The target is AP-3 complex subunit delta from Ecdysozoa.

Target sequence: MLGYDISWAGFNIIEVMSSSRFTCKRIGYLAASQCFHPDSELLMLTTNMIRKDLNSQNQYDAGVALSGLSCFISPDLSRDLANDIMTLMSSTKPYLRMKAVLMMYKVFLRYPEALKPAFPKLKEN

Starting minibinder sequence: SERARRRARIREYRDFLLRFARENRGESEAARRLAMEIVRGLDRRLEGGMSDAENERLYRQAQAMLD

Folding the sequences together gives this model.
């Protein structure tokens, strides 16, 4: 776990998550999964960036975003990104479909109330 | 054993990150520095021992990111 003096490191993590290079972007998501506190204000700043990666035409950007989400998903991220994850469940790429289904299952088990506006009966999954 | 398999996967993850940091090919200094911080933390845990809960948590992160 990184140090507790992480507000400066937090912006570096967000910067690296926004990298155009997949190998660097992966490091950013990894660092986020290790270092962001569930209560971090910085986690809120990541929502739009994660949404952009999930909707990217580059399947590797979308894949790494799904993998990172599996590590640091929160109630707020679940609510904000549920529709984007749901769209990926219909992706033509089997790799993305599988990751998205697993991500939705995790959201259903851990934060089912975040899905209520979209799927009132999801708990039967 | 299950614990040993998880530990081996965590080591693979650590080795991947170390390779990334060493290659320095077009990587930002921030990304390289983050990778090294993670490696340092993993080394402490691999050398100093991990609780079963921490072992599983790190294994799941390795699985998610290494596919």
């Amino acid at each position: 776990m990184l140090g507790y003096d992480i507000s400066w490191a937090g912006f570096n993590i967000i910067e690296v998550m926004s990298s155009s290079r997949f190998t660097c972007k992966r490091i950013g998501y990894l660092a986020a999964s290790q270092c962001f506190h569930p209560d971090s204000e910085l986690l809120m700043l990541t929502t739009n960036m994660i949404r952009k990666d999930l909707n990217s035409q580059n399947q590797y950007d979308a894949g790494v975003a799904l993998s990172g989400l599996s590590c640091f998903i929160s109630p707020d991220l679940s609510r904000d990104l549920a529709n984007d994850i749901m769209t990926l469940m219909s992706s033509t790429k089997p790799y993305l479909r599988m990751k998205a289904v697993l991500m939705m299952y995790k959201v259903f088990l851990r934060y089912p109330e975040a899905l209520k506006p979209a799927f009132p009966k999801l708990k039967e999954n | 054993s299950e614990r040993a398999r998880r530990r081996a996967r965590i080591r693979e993850y650590r080795d991947f990150l170390l390779r990334f940091a060493r290659e320095n090919r077009g990587e930002s200094e921030a990304a390289r520095r983050l990778a090294m911080e993670i490696v340092r933390g993993l080394d402490r845990r691999l050398e100093g021992g991990m609780s079963d809960a921490e072992n599983e948590r790190l294994y799941r992160q390795a699985q998610a990111m290494l596919d």

All structures here are computer models, and every effect on binding is predicted from them rather than measured.

Step 1 combines A31L and A64T. Binder Ala31, in helix 2, rests against target Val16 and Cys24, while Ala64, in helix 3, hydrogen bonds through its backbone to target Ser67. Applied to the starting design, the pair is predicted to disfavor binding. The variant cannot be placed reliably on the target. Both new side chains are bulkier than alanine and may crowd a close fit, though their effects cannot be separated. The starting design remains the parent, the best design so far and the basis for the next step.

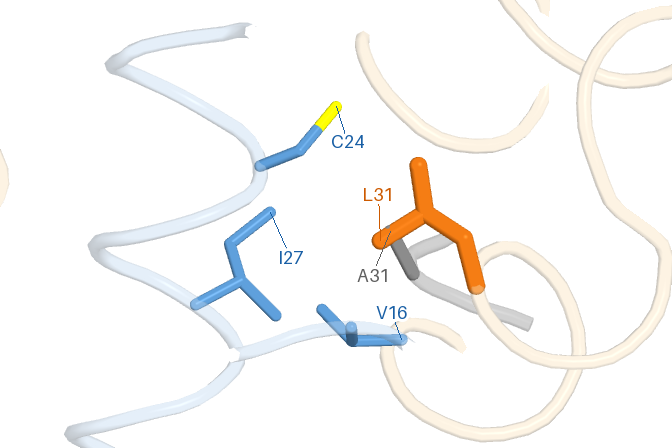
A31L near target Val16, Cys24 and Ile27, with the old side chain in gray, the new one in orange and the target in blue. Only one of the repeated predictions is pictured each time, with dashes for its possible hydrogen bonds; the description keeps to bonds found in a majority of the models.

Step 2 pairs F20Y with M65L. Binder Phe20, in helix 1, lies against target Thr23, Cys24 and Ile27, and Met65, in helix 3, against target Arg26, Leu30 and Ser67. The predicted result is a worse binder, and the parent stands. No dependable binding mode emerges. Tyrosine may bring a hydroxyl into a largely nonpolar patch, or branched leucine may fit less easily than flexible methionine.

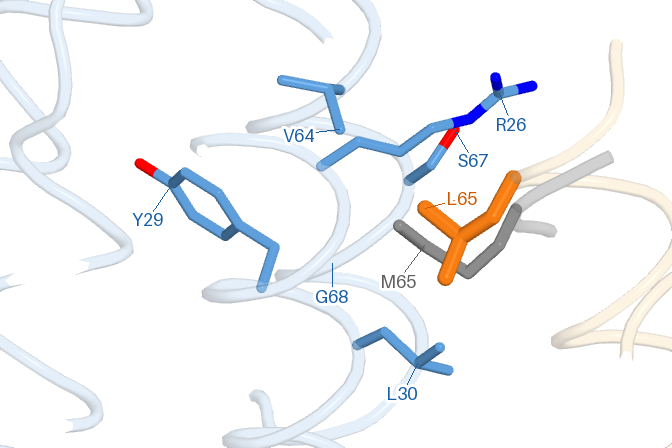
M65L with target Arg26, Tyr29, Leu30 and Ser67.

Step 3 introduces L17V and Q61D. Binder Leu17, in helix 1, contacts target Leu30. Gln61, in helix 3, hydrogen bonds to target Gln34 and to the backbone of target Ser33. Judged against the parent, the pair confers improved binding in the model, and both substitutions are carried forward. Val17 only grazes target Ile27 and Leu30, and Asp61 gives up the hydrogen bonds to rest on target Cys71. Binder Leu34 also gains contact with target Ile27. The shorter side chains may let the helices settle more comfortably, but neither can be credited alone.

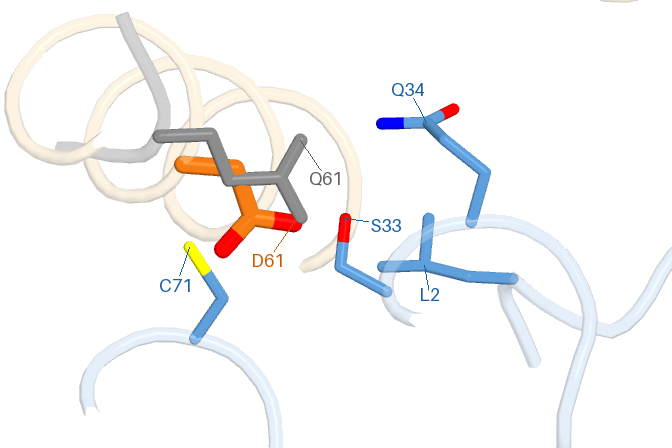
Q61D with target Ser33, Gln34 and Cys71.

Step 4 makes F20L and R44Y. Binder Phe20 covers target Thr23, Cys24 and Ile27, whereas Arg44, in helix 2, has no lasting contact with the target. The variant should bind about as well as the parent, according to the prediction, so the parent is kept. Leu20 meets target Arg26 and Ile27, and Tyr44 makes no stable contact either. Binder Ala31 replaces binder Leu34 against target Ile27, and binder Met65 reaches target Tyr29. These exchanges may roughly cancel, suggesting that position 20 need not be aromatic.

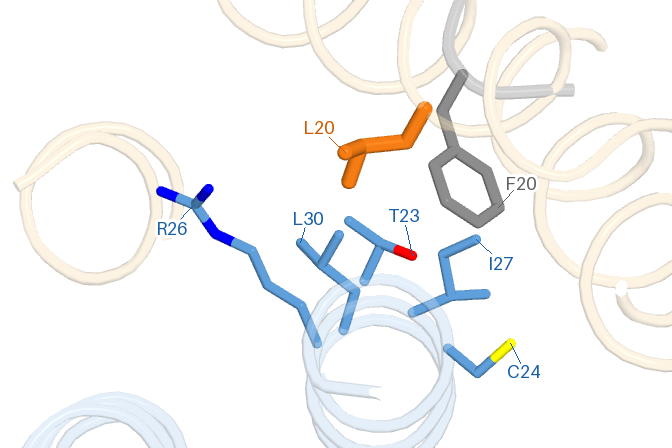
F20L with target Thr23, Cys24, Arg26 and Ile27.

Step 5 is L34E. Binder Leu34, in helix 2, sits among target Ile13, Val16, Ile27 and Ala31. The substitution is predicted to compromise affinity severely and is discarded. The model finds no convincing placement for the variant. The likely reason is that a carboxylate would have to shed its water to enter this hydrocarbon pocket, with no positive charge there to compensate.

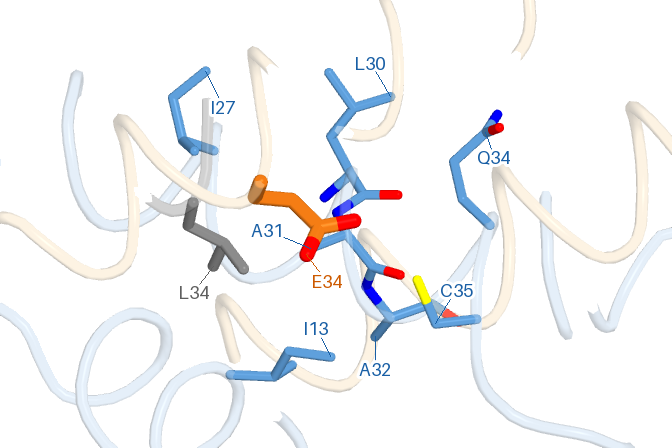
L34E, with the variant overlaid on the parent's pose, near target Ile13, Ile27, Leu30 and Ala31.

Step 6 is Y13R, in helix 1, where the binder's tyrosine leans on target Leu30. In the model this looks like a large setback, and Tyr13 stays. The variant has no well-defined position on the target. A flexible, charged arginine is probably a poor replacement for an aromatic ring beside leucine, and the ring may also help the binder hold its shape.

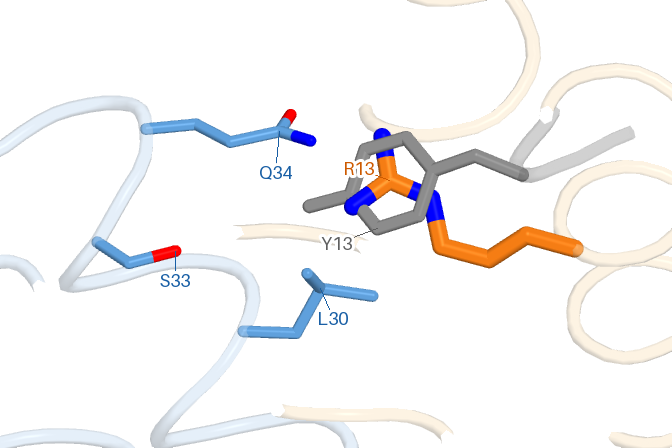
Y13R with target Leu30, Ser33 and Gln34.

Step 7 is E27L. Binder Glu27, in the loop between helices 1 and 2, lies against target Arg21, also a loop residue, and forms a salt bridge with it. Applied to the parent, E27L disfavors binding in the prediction and is not retained. The arrangement of the complex becomes uncertain. Leucine cannot pair with the arginine's charge, and it may be poorly suited to a loop likely to face water.

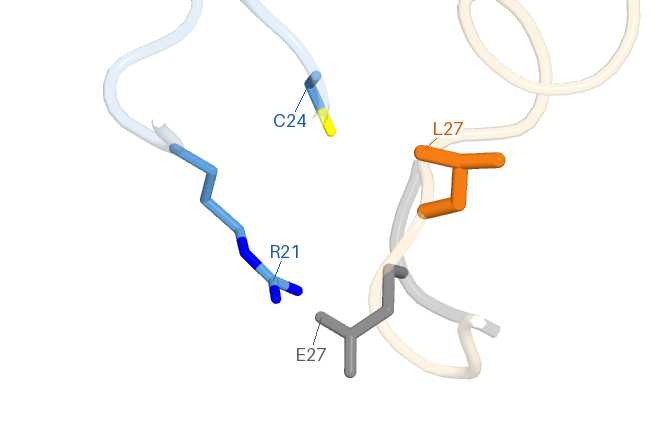
E27L with target Arg21 and Cys24.

Step 8 is L66D, at the end of helix 3, where the binder's leucine just brushes target Arg26. The computed outcome is a worse binder, leaving the parent unchanged. Asp66 makes no persistent contact with the target, so a nearby arginine does not guarantee a salt bridge. The loss of so light a contact explains little, although aspartate's low helix propensity may contribute.

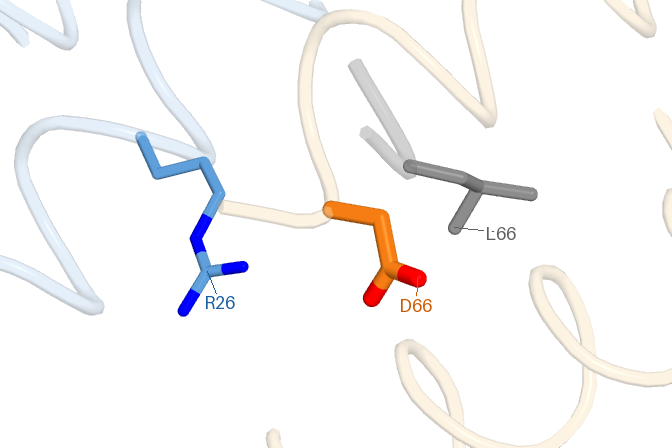
L66D beside target Arg26.

Step 9 returns to M65L, this time alone. In the current parent, binder Met65 contacts target Leu30, Ser67 and Cys71, and its backbone hydrogen bonds to target Arg26. Judged against the parent, M65L confers better predicted binding and is adopted. Leu65 keeps the packing contacts and adds target Tyr29, while binder Leu66 takes over the backbone bond to Arg26. Binder Val17 now packs against target Ile27, and Asp61 against target Ser33. In exchange, binder Tyr13 leaves target Leu30, Leu34 leaves target Ile27, and Glu27 loses its salt bridge, which therefore seems dispensable here. Leucine may fill this site with less loss of flexibility than methionine. The result casts suspicion on F20Y in step 2, although the parent has changed since then.

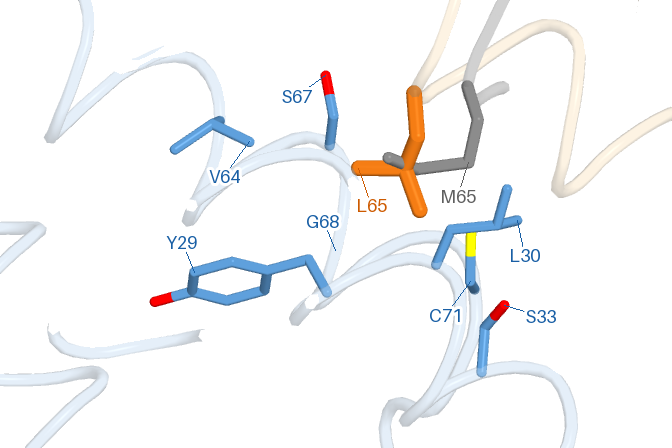
M65L with target Tyr29, Leu30, Ser67 and Cys71.

Step 10 is L34Y. Binder Leu34 is now surrounded by target Asn12, Ile13, Val16 and Ala31. The variant is expected to bind far less tightly than the parent and is set aside. It settles into no reliable binding mode. Tyrosine's rigid ring may be too large for the pocket, and its hydroxyl, like the glutamate of step 5, brings polarity to a mostly nonpolar site.

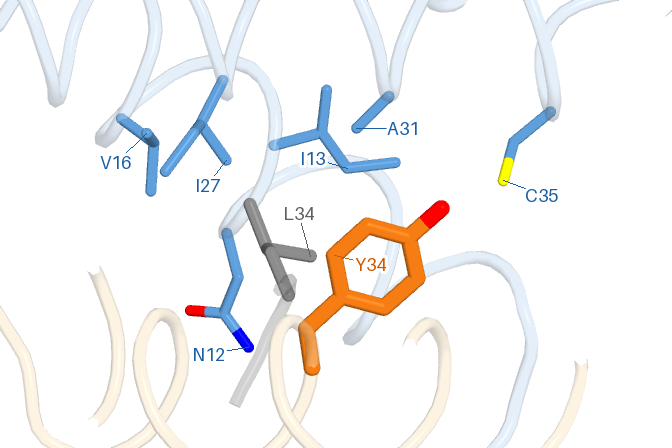
L34Y with target Asn12, Ile13, Val16 and Ala31.

Step 11 is E37M, in helix 2, where the binder's glutamate has no consistent partner on the target. The substitution boosts predicted affinity and enters the parent. Met37 reaches target Cys35, and the salt bridge between binder Glu27 and target Arg21 returns. Methionine, one helical turn from Leu34, plausibly extends the binder's hydrophobic face over a spot that glutamate leaves unused.

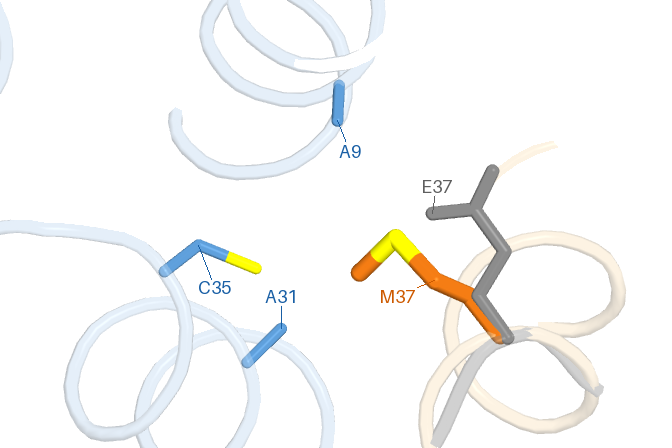
E37M with target Ala9, Ala31 and Cys35.

Step 12 combines L34M and A64G. Binder Leu34 contacts target Asn12, Ile13, Val16 and Ala31, and the backbone of binder Ala64 bonds to target Ser67. As modelled, the variant looks like a major decline, and neither substitution is kept. Met34 loses Val16 but holds its other partners, and Gly64 preserves the backbone bond. Binder Ala31 loses target Cys24, while binder Ala30 meets target Asn12 and the backbone of binder Leu65 bonds to target Arg26. These modest shifts do not fully explain so large an effect. Methionine may fill the pocket less well, glycine may loosen helix 3, or both.

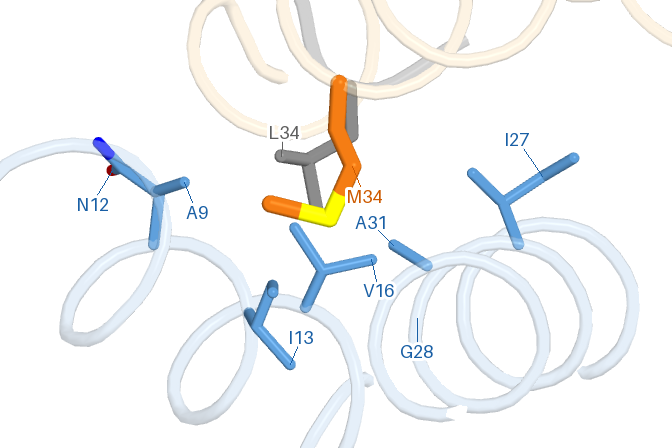
L34M with target Asn12, Ile13, Val16 and Ala31.

Step 13 is L65N. Binder Leu65 nestles among target Tyr29, Leu30, Ser67 and Cys71. Applied to the parent, L65N is predicted to disfavor binding strongly, so leucine remains. No trustworthy complex is obtained. Asparagine is similar to leucine in shape but polar, which suggests that the site needs hydrophobic surface as well as fit.

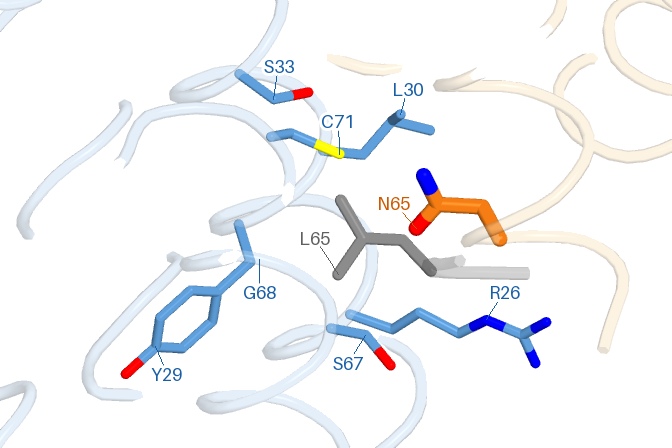
L65N with target Tyr29, Leu30, Ser67 and Cys71.

Step 14 is L65D, replacing the same leucine against target Tyr29, Leu30, Ser67 and Cys71. The prediction is a much worse binder, and the parent is retained. Again the model cannot place the variant with confidence. Since neutral asparagine also fares badly, the common cause is probably the loss of nonpolar packing, with the charge a possible added burden.

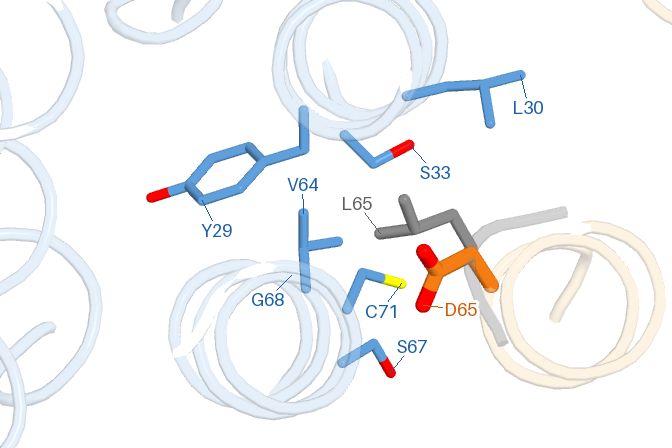
L65D, with the variant overlaid on the parent's pose, near target Tyr29, Leu30, Ser67 and Cys71.

Step 15 is R33L, in helix 2, where the binder's arginine lies against target Trp8. Judged against the parent, R33L confers greatly diminished binding in the model and is dropped. The binder adopts a different pose, in which Leu33 has no stable target contact. Arginine's long chain and flat, charged tip suit a tryptophan ring, and this pairing may help orient the binder in a way that the shorter leucine cannot.

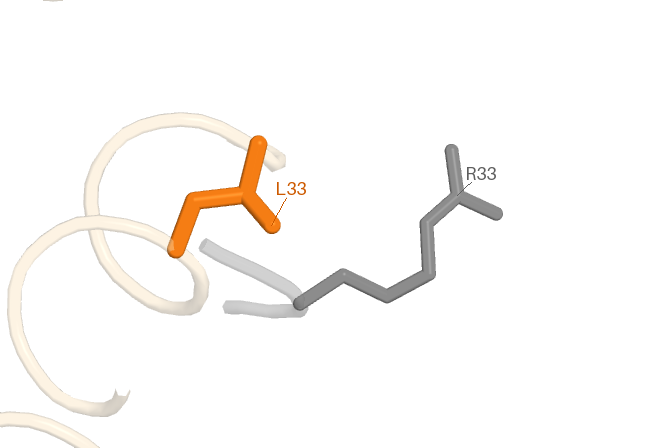
R33L, with the parent overlaid on the variant's pose and no target residue near enough to be drawn.

Step 16 is A62L, in helix 3, where the binder's alanine only skims target Leu30. The variant is predicted to bind more tightly than the parent and replaces it. Leu62 packs against Leu30, probably filling space that alanine leaves open. Binder Glu27 stops packing against target Arg21 but keeps its salt bridge.

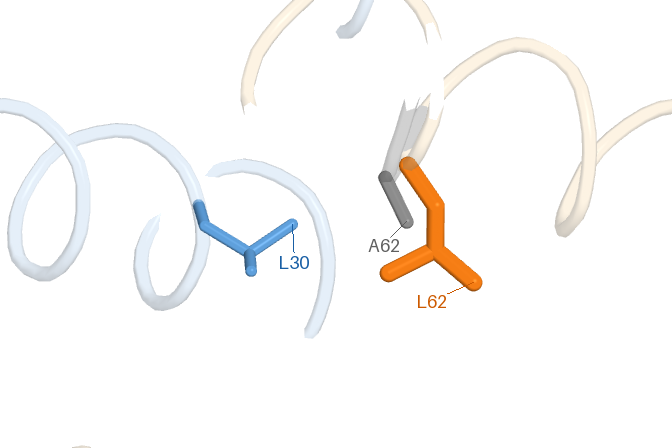
A62L beside target Leu30.

This variant is the best design overall. It carries L17V, E37M, Q61D, A62L and M65L, has a confidently modelled interface, and is predicted to bind far better than the starting design.

Final sequence: SERARRRARIREYRDFVLRFARENRGESEAARRLAMMIVRGLDRRLEGGMSDAENERLYRDLQALLD

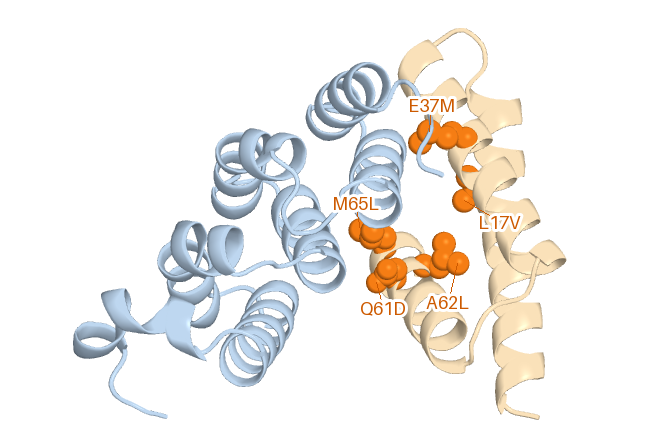
The final complex, with the target in pale blue, the binder in pale orange and the side chains that differ from the start as orange spheres.

For this target, the predictions favor close hydrophobic packing against its helices, centered on binder positions 34 and 65. Leucine is the best residue tried at both, facing target Asn12, Ile13, Val16 and Ala31 from position 34, and target Tyr29, Leu30, Ser67, Gly68 and Cys71 from position 65. Nonpolar side chains extend this core: binder Ile38, Leu62 and Leu66 gather around target Leu30, Met37 covers target Cys35, and Phe20 covers target Thr23, Cys24 and Ile27.

Around the core, the predictions favor binder Arg33 against target Trp8, binder Glu27 near target Arg21, and tyrosine over arginine at position 13. The final model also has hydrogen bonds from binder Arg45 to target Gln34 and from binder Arg57 to the backbone of target Cys71, though neither is tested by substitution. Alanine is the cautious choice at 31 and 64, and Val17 and Asp61 are supported only as a pair. The substitutions to avoid, on these predictions, are polar or charged residues at 65, glutamate or tyrosine at 34, aspartate at 66, and leucine at 27 or 33.